# Reading the interface between a minibinder and VapC

A tyrosine, one of an adjacent pair in a helix, is the landmark of this site on the bacterial ribonuclease VapC. Facing it is a 65-residue minibinder with two helices. Every structure and binding outcome here is computed, not measured.

Target sequence: MLYIDTSALLPYYRQEPASQQVQALFSAQRSPVLISRLTKLELASALARWVRTGELSEVQANRIEAAFNEDCDEGRFIVKALTGQQFERANHWLLTRKTALRSLNALHLACAAGNEAILVTGDEALFKAAEFLGLRVRWP

Starting binder sequence: SREELRLLTSLFEKVASAVEERRREIIAAAGQKSPEETAAELENVRRQMKFAVERQKLHLSEALS

Here is the predicted structure of the unmutated complex.
Amino acid sequence: MLYIDTSALLPYYRQEPASQQVQALFSAQRSPVLISRLTKLELASALARWVRTGELSEVQANRIEAAFNEDCDEGRFIVKALTGQQFERANHWLLTRKTALRSLNALHLACAAGNEAILVTGDEALFKAAEFLGLRVRWP
Amino acid sequence: SREELRLLTSLFEKVASAVEERRREIIAAAGQKSPEETAAELENVRRQMKFAVERQKLHLSEALS
Repeated sequence: MLYIDTSALLPYYRQEPASQQVQALFSAQRSPVLISRLTKLELASALARWVRTGELSEVQANRIEAAFNEDCDEGRFIVKALTGQQFERANHWLLTRKTALRSLNALHLACAAGNEAILVTGDEALFKAAEFLGLRVRWP
Repeated sequence: SREELRLLTSLFEKVASAVEERRREIIAAAGQKSPEETAAELENVRRQMKFAVERQKLHLSEALS
């Protein structure tokens, strides 16, 4: 079972170099992939930023938002809440200072591990931290 | 651009082909499963094709805007 972070989700909705790999990866799964409520928040933040910077029009951002909401409604993704235990695990990793994780990356990693999922990420710092911690990770 | 449209077509063709191959595998194995399991797997294939089509539409609208 796969858990995807926001860096692996975004190429599914905006054409990027990783889009081919991400779409192929998702289409090969026999079950829905996991995301978290953090992923939904980060997508909303990215859309807001792209409109503010002029990278997307309101119409383009609304299309992506509608597509994501439909994917969730149609069961493309299972949306997980973060647990207190996952929050504490992420906090511990940050306090050991052995990785380059930032807070949101640590929460993605803790959510993936807490659901016994393979983390799929395009973020190099997150990928390297997962490898260092002995957690399952792959590129999209 | 023309290159963007070519890449999107190639992506769709690869994904659609993989989904269709999965459909053929499910049908070939149908005698080894309950009708309910086969139906559920075929429904997932239909959904994967729908997702691929919707993603192609989204990307094409972006490329043409």

Each step changes the baseline, the best design so far. Target residues are marked as such, and all others belong to the binder.

## Step 1: F51Q/R55N

Problem: Does F51Q/R55N, on helix 2, undermine what the baseline does well?

Solution: Yes, predicted binding suffers badly. In the baseline, F51 rests against target E74 and R76, while R55 lies against target Y12, Y13 and Q23 and forms a salt bridge with target D71. The variant has no reliable placement, perhaps because amides replace neither the ring nor the charge.

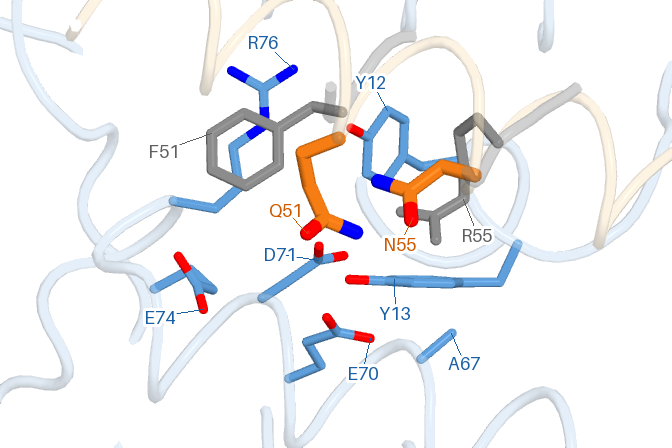
F51Q/R55N is overlaid on the baseline pose, with old side chains gray, new ones orange and target residues, including Y12, D71 and R76, blue. These views use one predicted model apiece and draw its polar contacts as dashes; some don't hold up in repeat predictions, and the text doesn't count them.

## Step 2: N44Q/K50L

Problem: Does N44Q/K50L, on helix 2, improve on the baseline?

Solution: No, predicted binding declines sharply, and no convincing complex emerges. N44 only grazes target Q29 and R30, whereas K50 pairs with target E74. Leucine cannot make that salt bridge, though either change could be responsible.

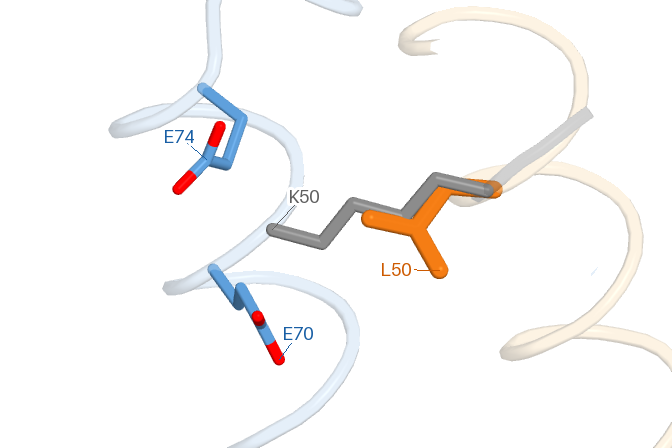
K50L is overlaid on the baseline pose beside target E70 and E74.

## Step 3: L8N/R55L

Problem: After L8N/R55L, does the binder hold VapC more or less avidly?

Solution: Far less avidly, by prediction, with its position uncertain. L8, on helix 1, originally leans on target Q15. Leucine at 55 might still cover the target tyrosines, but it offers target D71 no opposite charge.

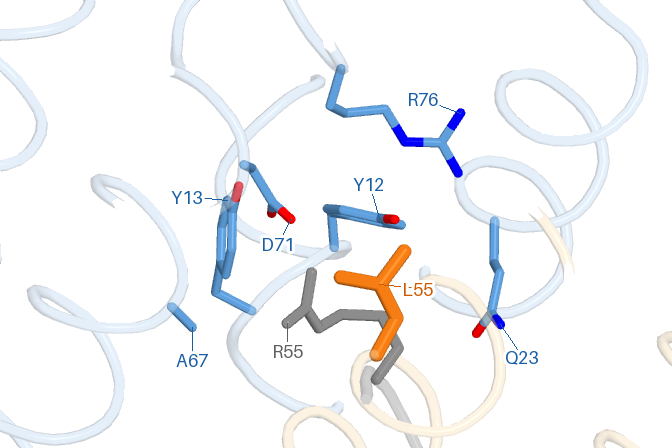
R55L is overlaid on the baseline pose near target Y12, Y13 and D71.

## Step 4: L8I/E62L

Problem: Does L8I/E62L undercut the baseline?

Solution: No, it builds on it with a large predicted gain and becomes the baseline. On helix 2, E62 gives up a salt bridge with target R14. L62 instead nestles against target Q60 and I64, its backbone hydrogen bonding to that glutamine. Nearby, L58 reaches target A67 and the S61 backbone bonds to target R63. Farther off, E41 pairs with target R30 and F51 slips off target E74. Because I8 only brushes target Q15, nonpolar packing at 62 is the likelier cause, though it is not tested alone.

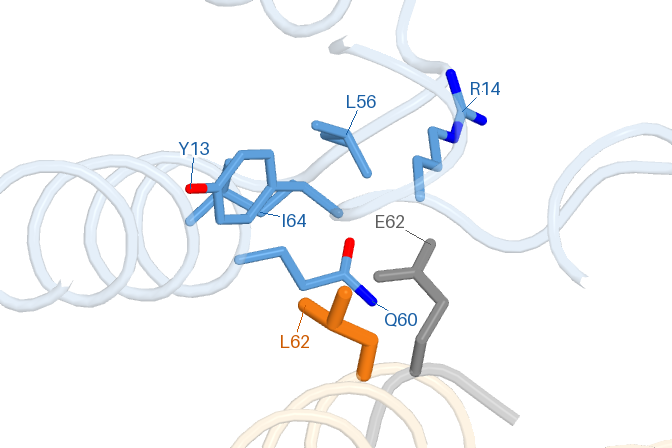
E62L is shown with target R14, Q60 and I64.

## Step 5: L11H/R55E

Problem: Compared with the baseline, does L11H/R55E bind better?

Solution: No, predicted binding falls steeply, leaving no dependable pose. L11, on helix 1, covers target S19, Q20 and Q23, and histidine alters both its shape and polarity. Glutamate at 55 would face target D71, plausibly turning attraction into repulsion.

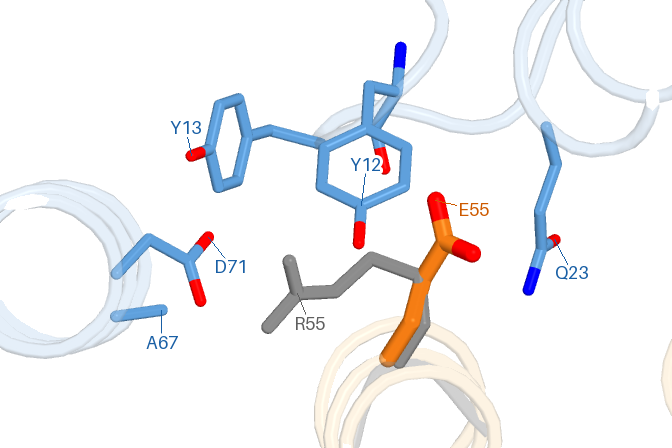
R55E is overlaid on the baseline pose near target Y12, Y13 and D71.

## Step 6: K14N/R22Q

Problem: With K14N/R22Q on helix 1, is binding more or less avid?

Solution: Apparently neither; predicted binding looks unchanged. N14 stays against target Q20 and adds a hydrogen bond to it. Q22 removes a positive charge near target R30 and bonds to the backbone of target S27. These attractive-looking contacts bring no clear advantage, so the baseline stays.

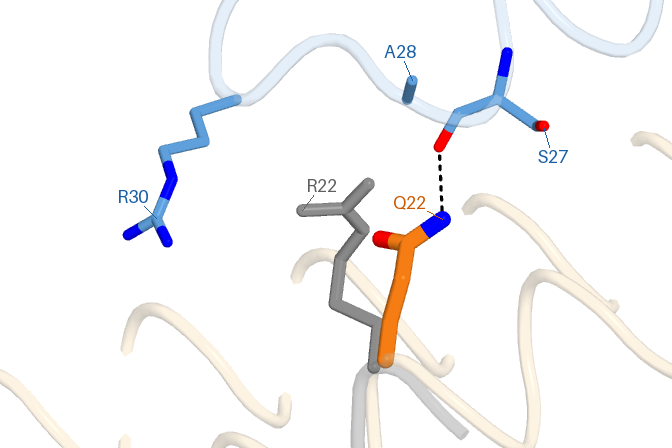
R22Q is shown with target S27, A28 and R30.

## Step 7: L11Y/Q48R

Problem: Does L11Y/Q48R undermine the baseline's hold?

Solution: Yes, severely, in the prediction. Y11 touches target Q15, S19 and Q20 but loses leucine's contact with target Q23. Q48 sits against target S27 and hydrogen bonds to target R76, whereas R48 bonds only to that serine's backbone. Bulk at 11 or a positive charge near target R76 may outweigh new contacts made by N44 and H59.

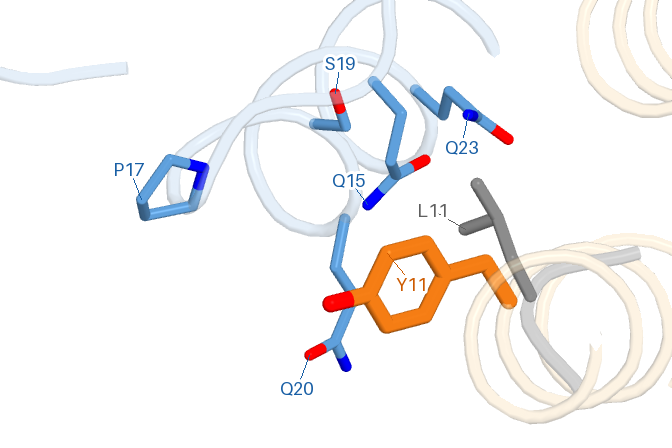
L11Y is shown with target Q15, S19, Q20 and Q23.

## Step 8: N44S/F51V

Problem: Does the N44S/F51V version have improved binding?

Solution: No, predicted binding is much weaker, and the binder cannot be placed with confidence. N44 scarcely meets the target, while F51 lies against target R76. Short, branched valine probably cannot fill the ring's space, although S44 may share the blame.

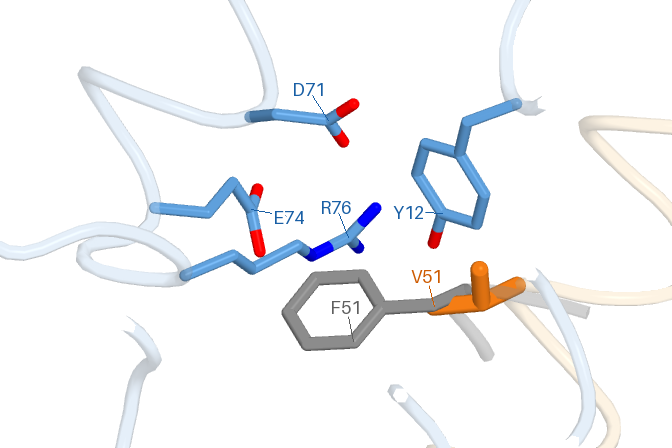
F51V is shown with target Y12, E74 and R76.

## Step 9: L11N/V19L

Problem: After L11N/V19L on helix 1, does the binder bind more or less avidly?

Solution: More avidly, the prediction suggests, and both changes carry forward. N11 keeps contact with target Q20 and trades packing on target S19 and Q23 for a hydrogen bond to target Q15. A small amide seems suited to this glutamine-rich patch. Position 19 only skims target S27 before and after. Elsewhere, E4 and I8 settle against target Q15 and R22 bonds to the backbone of target A28, while E41 loses its salt bridge.

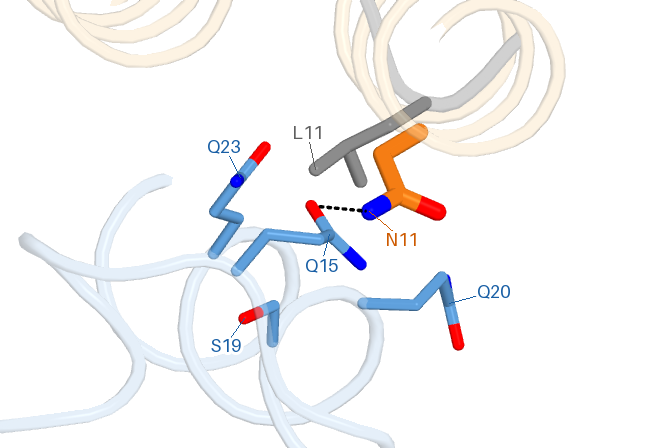
L11N is shown with target Q15, S19, Q20 and Q23.

## Step 10: I8S/Q48E

Problem: Does I8S/Q48E erode what the baseline achieves?

Solution: No, it keeps pace in predicted binding, and the baseline stands. S8 largely withdraws from target Q15 as L7 moves in. E48 stays against target S27 and turns the hydrogen bond with target R76 into a salt bridge. K14 and N44 lose contacts, so gains and losses may cancel.

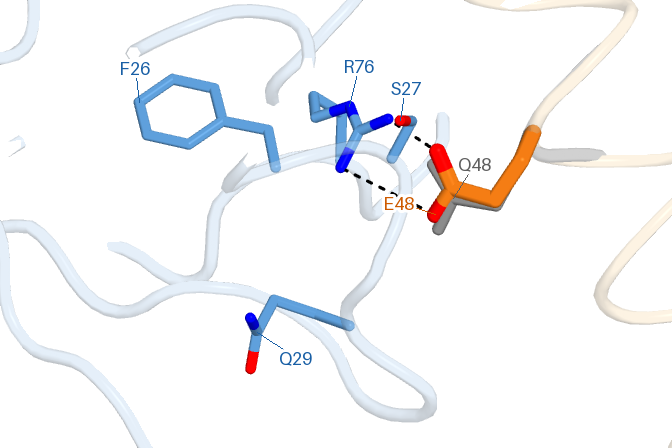
Q48E is shown with target S27, Q29 and R76.

## Step 11: F51Y/K57R

Problem: Is binding improved by F51Y/K57R on helix 2?

Solution: No, predicted binding is on a par, and neither change is kept. Y51 still lies against target R76, though no longer target E74, suggesting that either aromatic ring serves. Position 57 makes no lasting target contact as lysine or arginine.

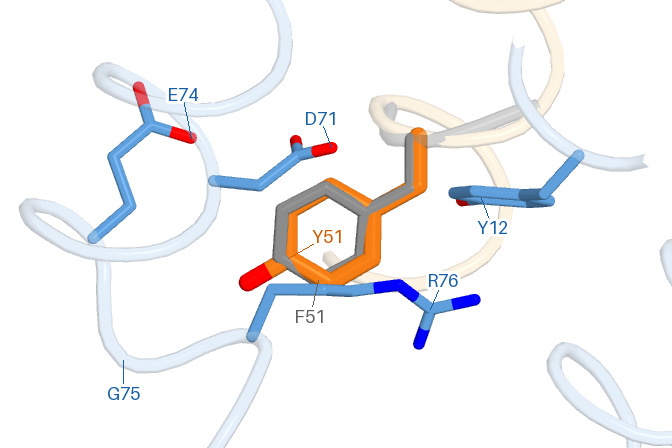
F51Y is shown with target Y12, E74 and R76.

## Step 12: R47E/E54D

Problem: Does R47E/E54D, on helix 2, make binding more or less avid?

Solution: Apparently neither, as computed, so the baseline remains. E47 loses arginine's hydrogen bond to the backbone of target E74. D54 is still an acid among acids, near target E70 and E74 instead of target D71 and E74. N11 and R22 also lose hydrogen bonds, and the contacts do not explain why this costs so little.

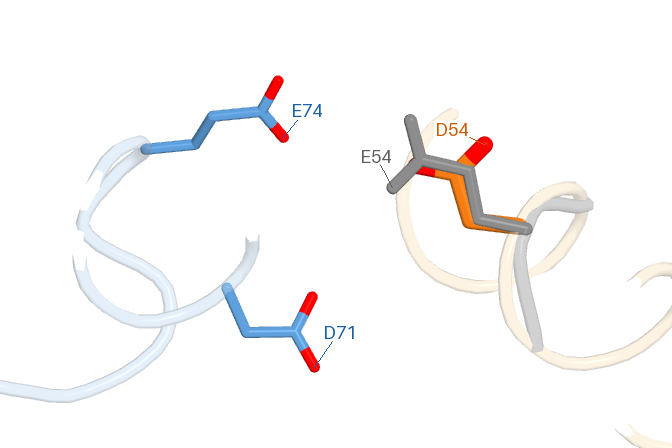
E54D is shown with target D71 and E74.

## Step 13: F51D/L62N

Problem: Does F51D/L62N undermine the baseline?

Solution: Yes, the predicted loss is large, with no trustworthy pose. F51 covers target E74 and R76, and L62 covers target Q60 and I64. Small polar replacements probably weaken both patches, and D51 would also bring a negative charge near target E74.

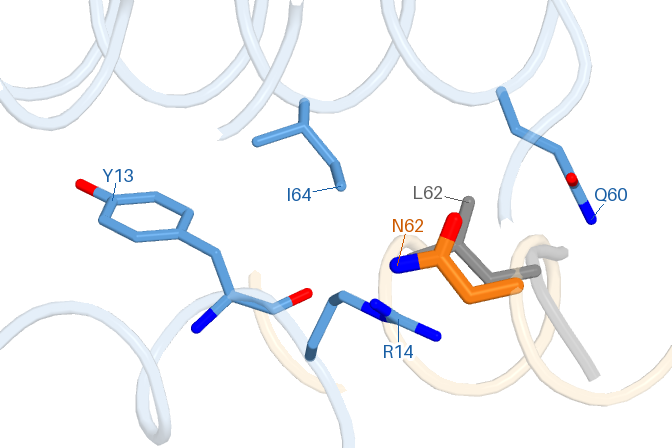
L62N is overlaid on the baseline pose near target Q60 and I64.

## Step 14: F51N/S65W

Problem: Against the baseline, does F51N/S65W improve binding?

Solution: No, predicted binding declines. N51 touches and hydrogen bonds to target R76 but leaves target E74. Q48 loses its own bond to that arginine, and R55 now sits close to its like charge. At the binder's tail, W65 swaps serine's hydrogen bond with target Q60 for packing against target S57 and Q60. The new contacts may not repay the loss of the ring at 51.

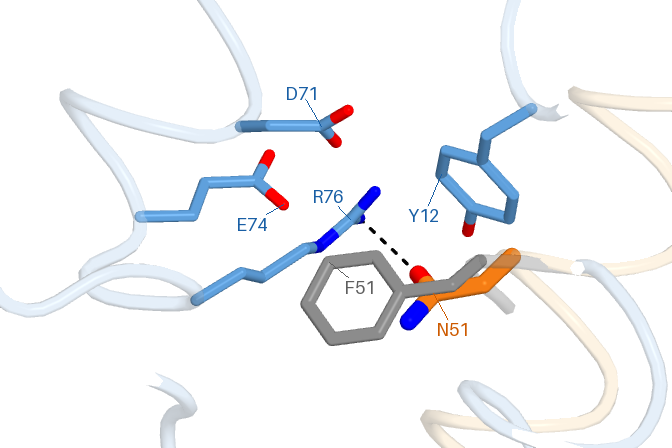
F51N is shown with target Y12, E74 and R76.

## Step 15: L7A/K50Y

Problem: After L7A/K50Y, is VapC bound more or less avidly?

Solution: More avidly, it seems from the prediction, and this becomes the baseline. Y50 exchanges lysine's salt bridge with target E74 for a hydrogen bond to target E70. Position 7, on helix 1, hardly reaches target Q15 either way. Unlike the leucine of step 2, tyrosine can donate a hydrogen bond to this acidic patch, which may explain the gain, though A7 could contribute.

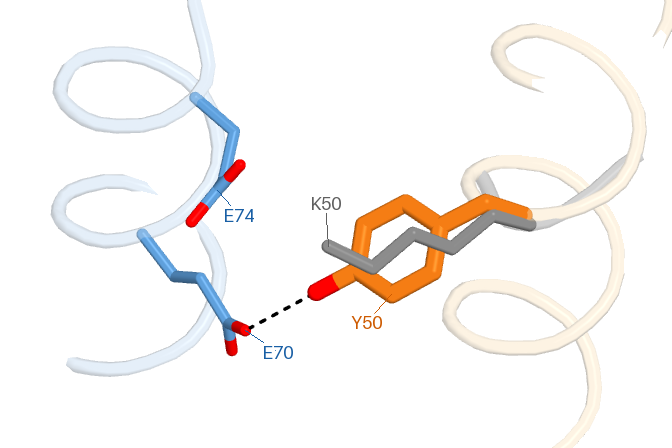
K50Y is shown with target E70 and E74.

## Step 16: R55M/H59K

Problem: Does R55M/H59K undercut the baseline's strengths?

Solution: Yes, predicted binding weakens. M55 still lies against target Y12 and Y13 but cannot pair with target D71. On the same helix, K59 retains histidine's bonds to the target Y12 backbone and target Q15 side chain. It loses the bond to that glutamine's backbone and rests on target Y13 instead of target R14 and Q15. N11 and L58 also lose contacts. Covering the tyrosines is apparently not enough.

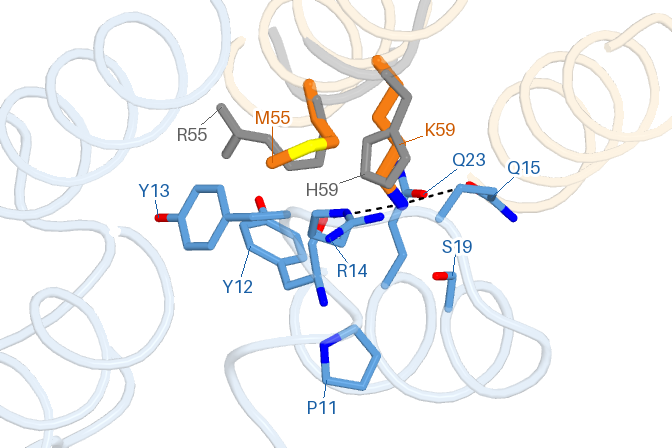
R55M/H59K is shown with target Y12, Y13, R14 and Q15.

## Step 17: N11G/V15A

Problem: Does N11G/V15A, on helix 1, bind better than the baseline?

Solution: No, modelled binding declines. G11 loses the hydrogen bond to target Q15 and only grazes target Q20, which K14 also leaves. A15 still meets target Q23, as valine does. Smaller side chains probably loosen the fit, and glycine may destabilize the helix.

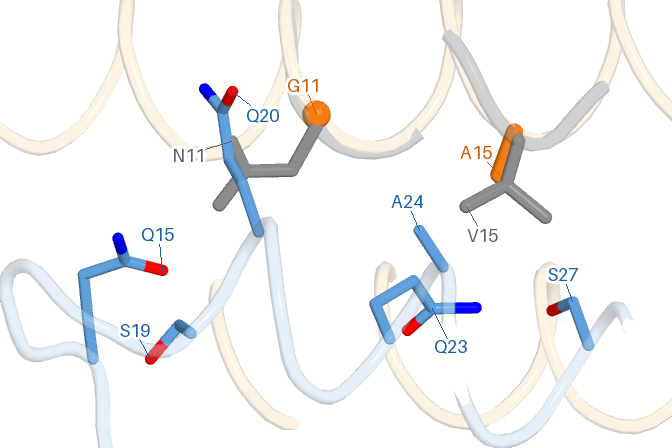
N11G/V15A is shown with target Q15, Q20 and Q23.

## Step 18: Y50R/L58D

Problem: With Y50R/L58D on helix 2, is binding more or less avid?

Solution: Much less avid, by prediction, and no credible arrangement appears. In the baseline, Y50 bonds to target E70 and L58 nestles among target Y13, R63, I64 and A67. Arginine could plausibly suit the acids near position 50, so suspicion falls on aspartate, whose charge is costly to bury in a largely nonpolar patch.

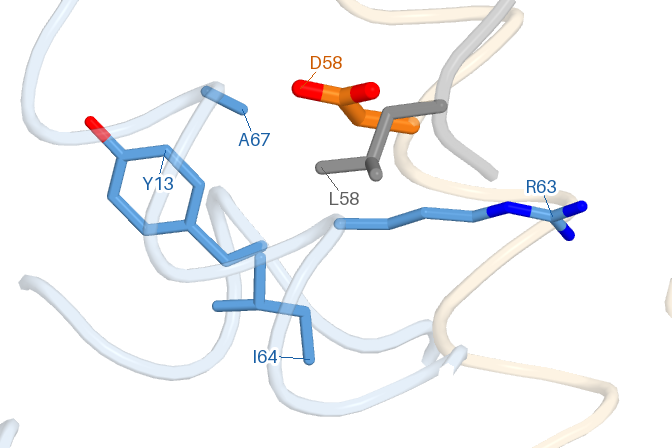
L58D is overlaid on the baseline pose near target Y13, R63, I64 and A67.

## Step 19: R22K/R55M

Problem: Does R22K/R55M undermine what the baseline does well?

Solution: Yes, predicted binding drops greatly. K22 bonds to the backbone of target S27 instead of target A28. M55 again keeps the tyrosine contacts without the salt bridge to target D71. E4, N11 and N44 lose contacts, while R47 gains a bond to the backbone of target G75. Together with step 16, this points toward the charge at 55, without isolating it.

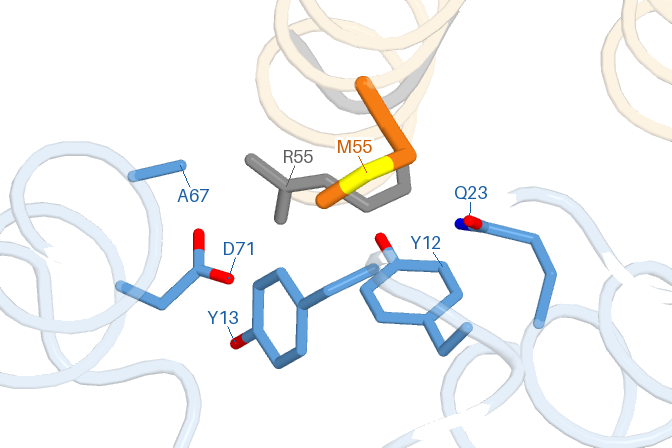
R55M is shown with target Y12, Y13 and D71.

## What VapC wants from a binder

The best design overall is that of step 15, which carries L7A/L8I/L11N/V19L/K50Y/E62L. It is predicted to bind far better than the start, with a confidently modelled interface.

Final binder sequence: SREELRAITSNFEKVASALEERRREIIAAAGQKSPEETAAELENVRRQMYFAVERQKLHLSLALS

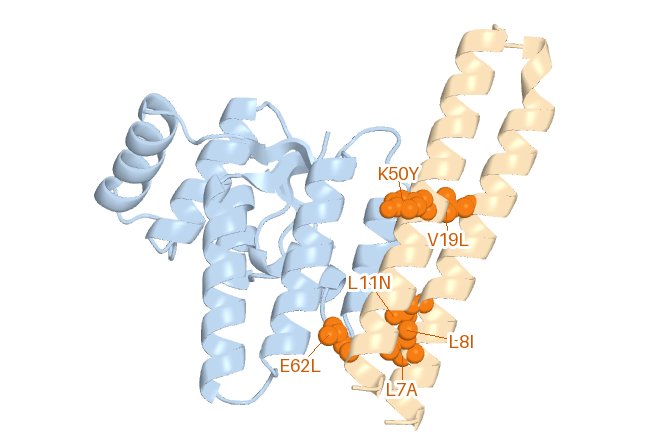
The whole final complex shows the target in pale blue and the binder in pale orange, with side chains that differ from the start as orange spheres.

Because the changes come in pairs, preferences at single positions are inferences. Helix 2 carries most of the interface. There, the predictions favor arginine at 55, spanning target Y12, Y13 and D71, and an aromatic ring at 51 against target R76. They also favor leucines at 58 and 62 around target I64, and a hydrogen bond donor such as tyrosine at 50 facing target E70. Glutamine or glutamate at 48 suits target R76, and histidine at 59 fits the target stretch from Y12 to Q15.

On helix 1, the predictions favor a small amide at 11 beside target Q15 and Q20. Binder positions 14, 22, 47, 54 and 57 appear to tolerate some variation.

The predictions argue against replacing R55, removing the ring at 51, putting small polar or charged residues at 58 or 62, and placing arginine at 48. Leucine at 50, and glycine or a ring at 11, also accompany weaker predicted binding.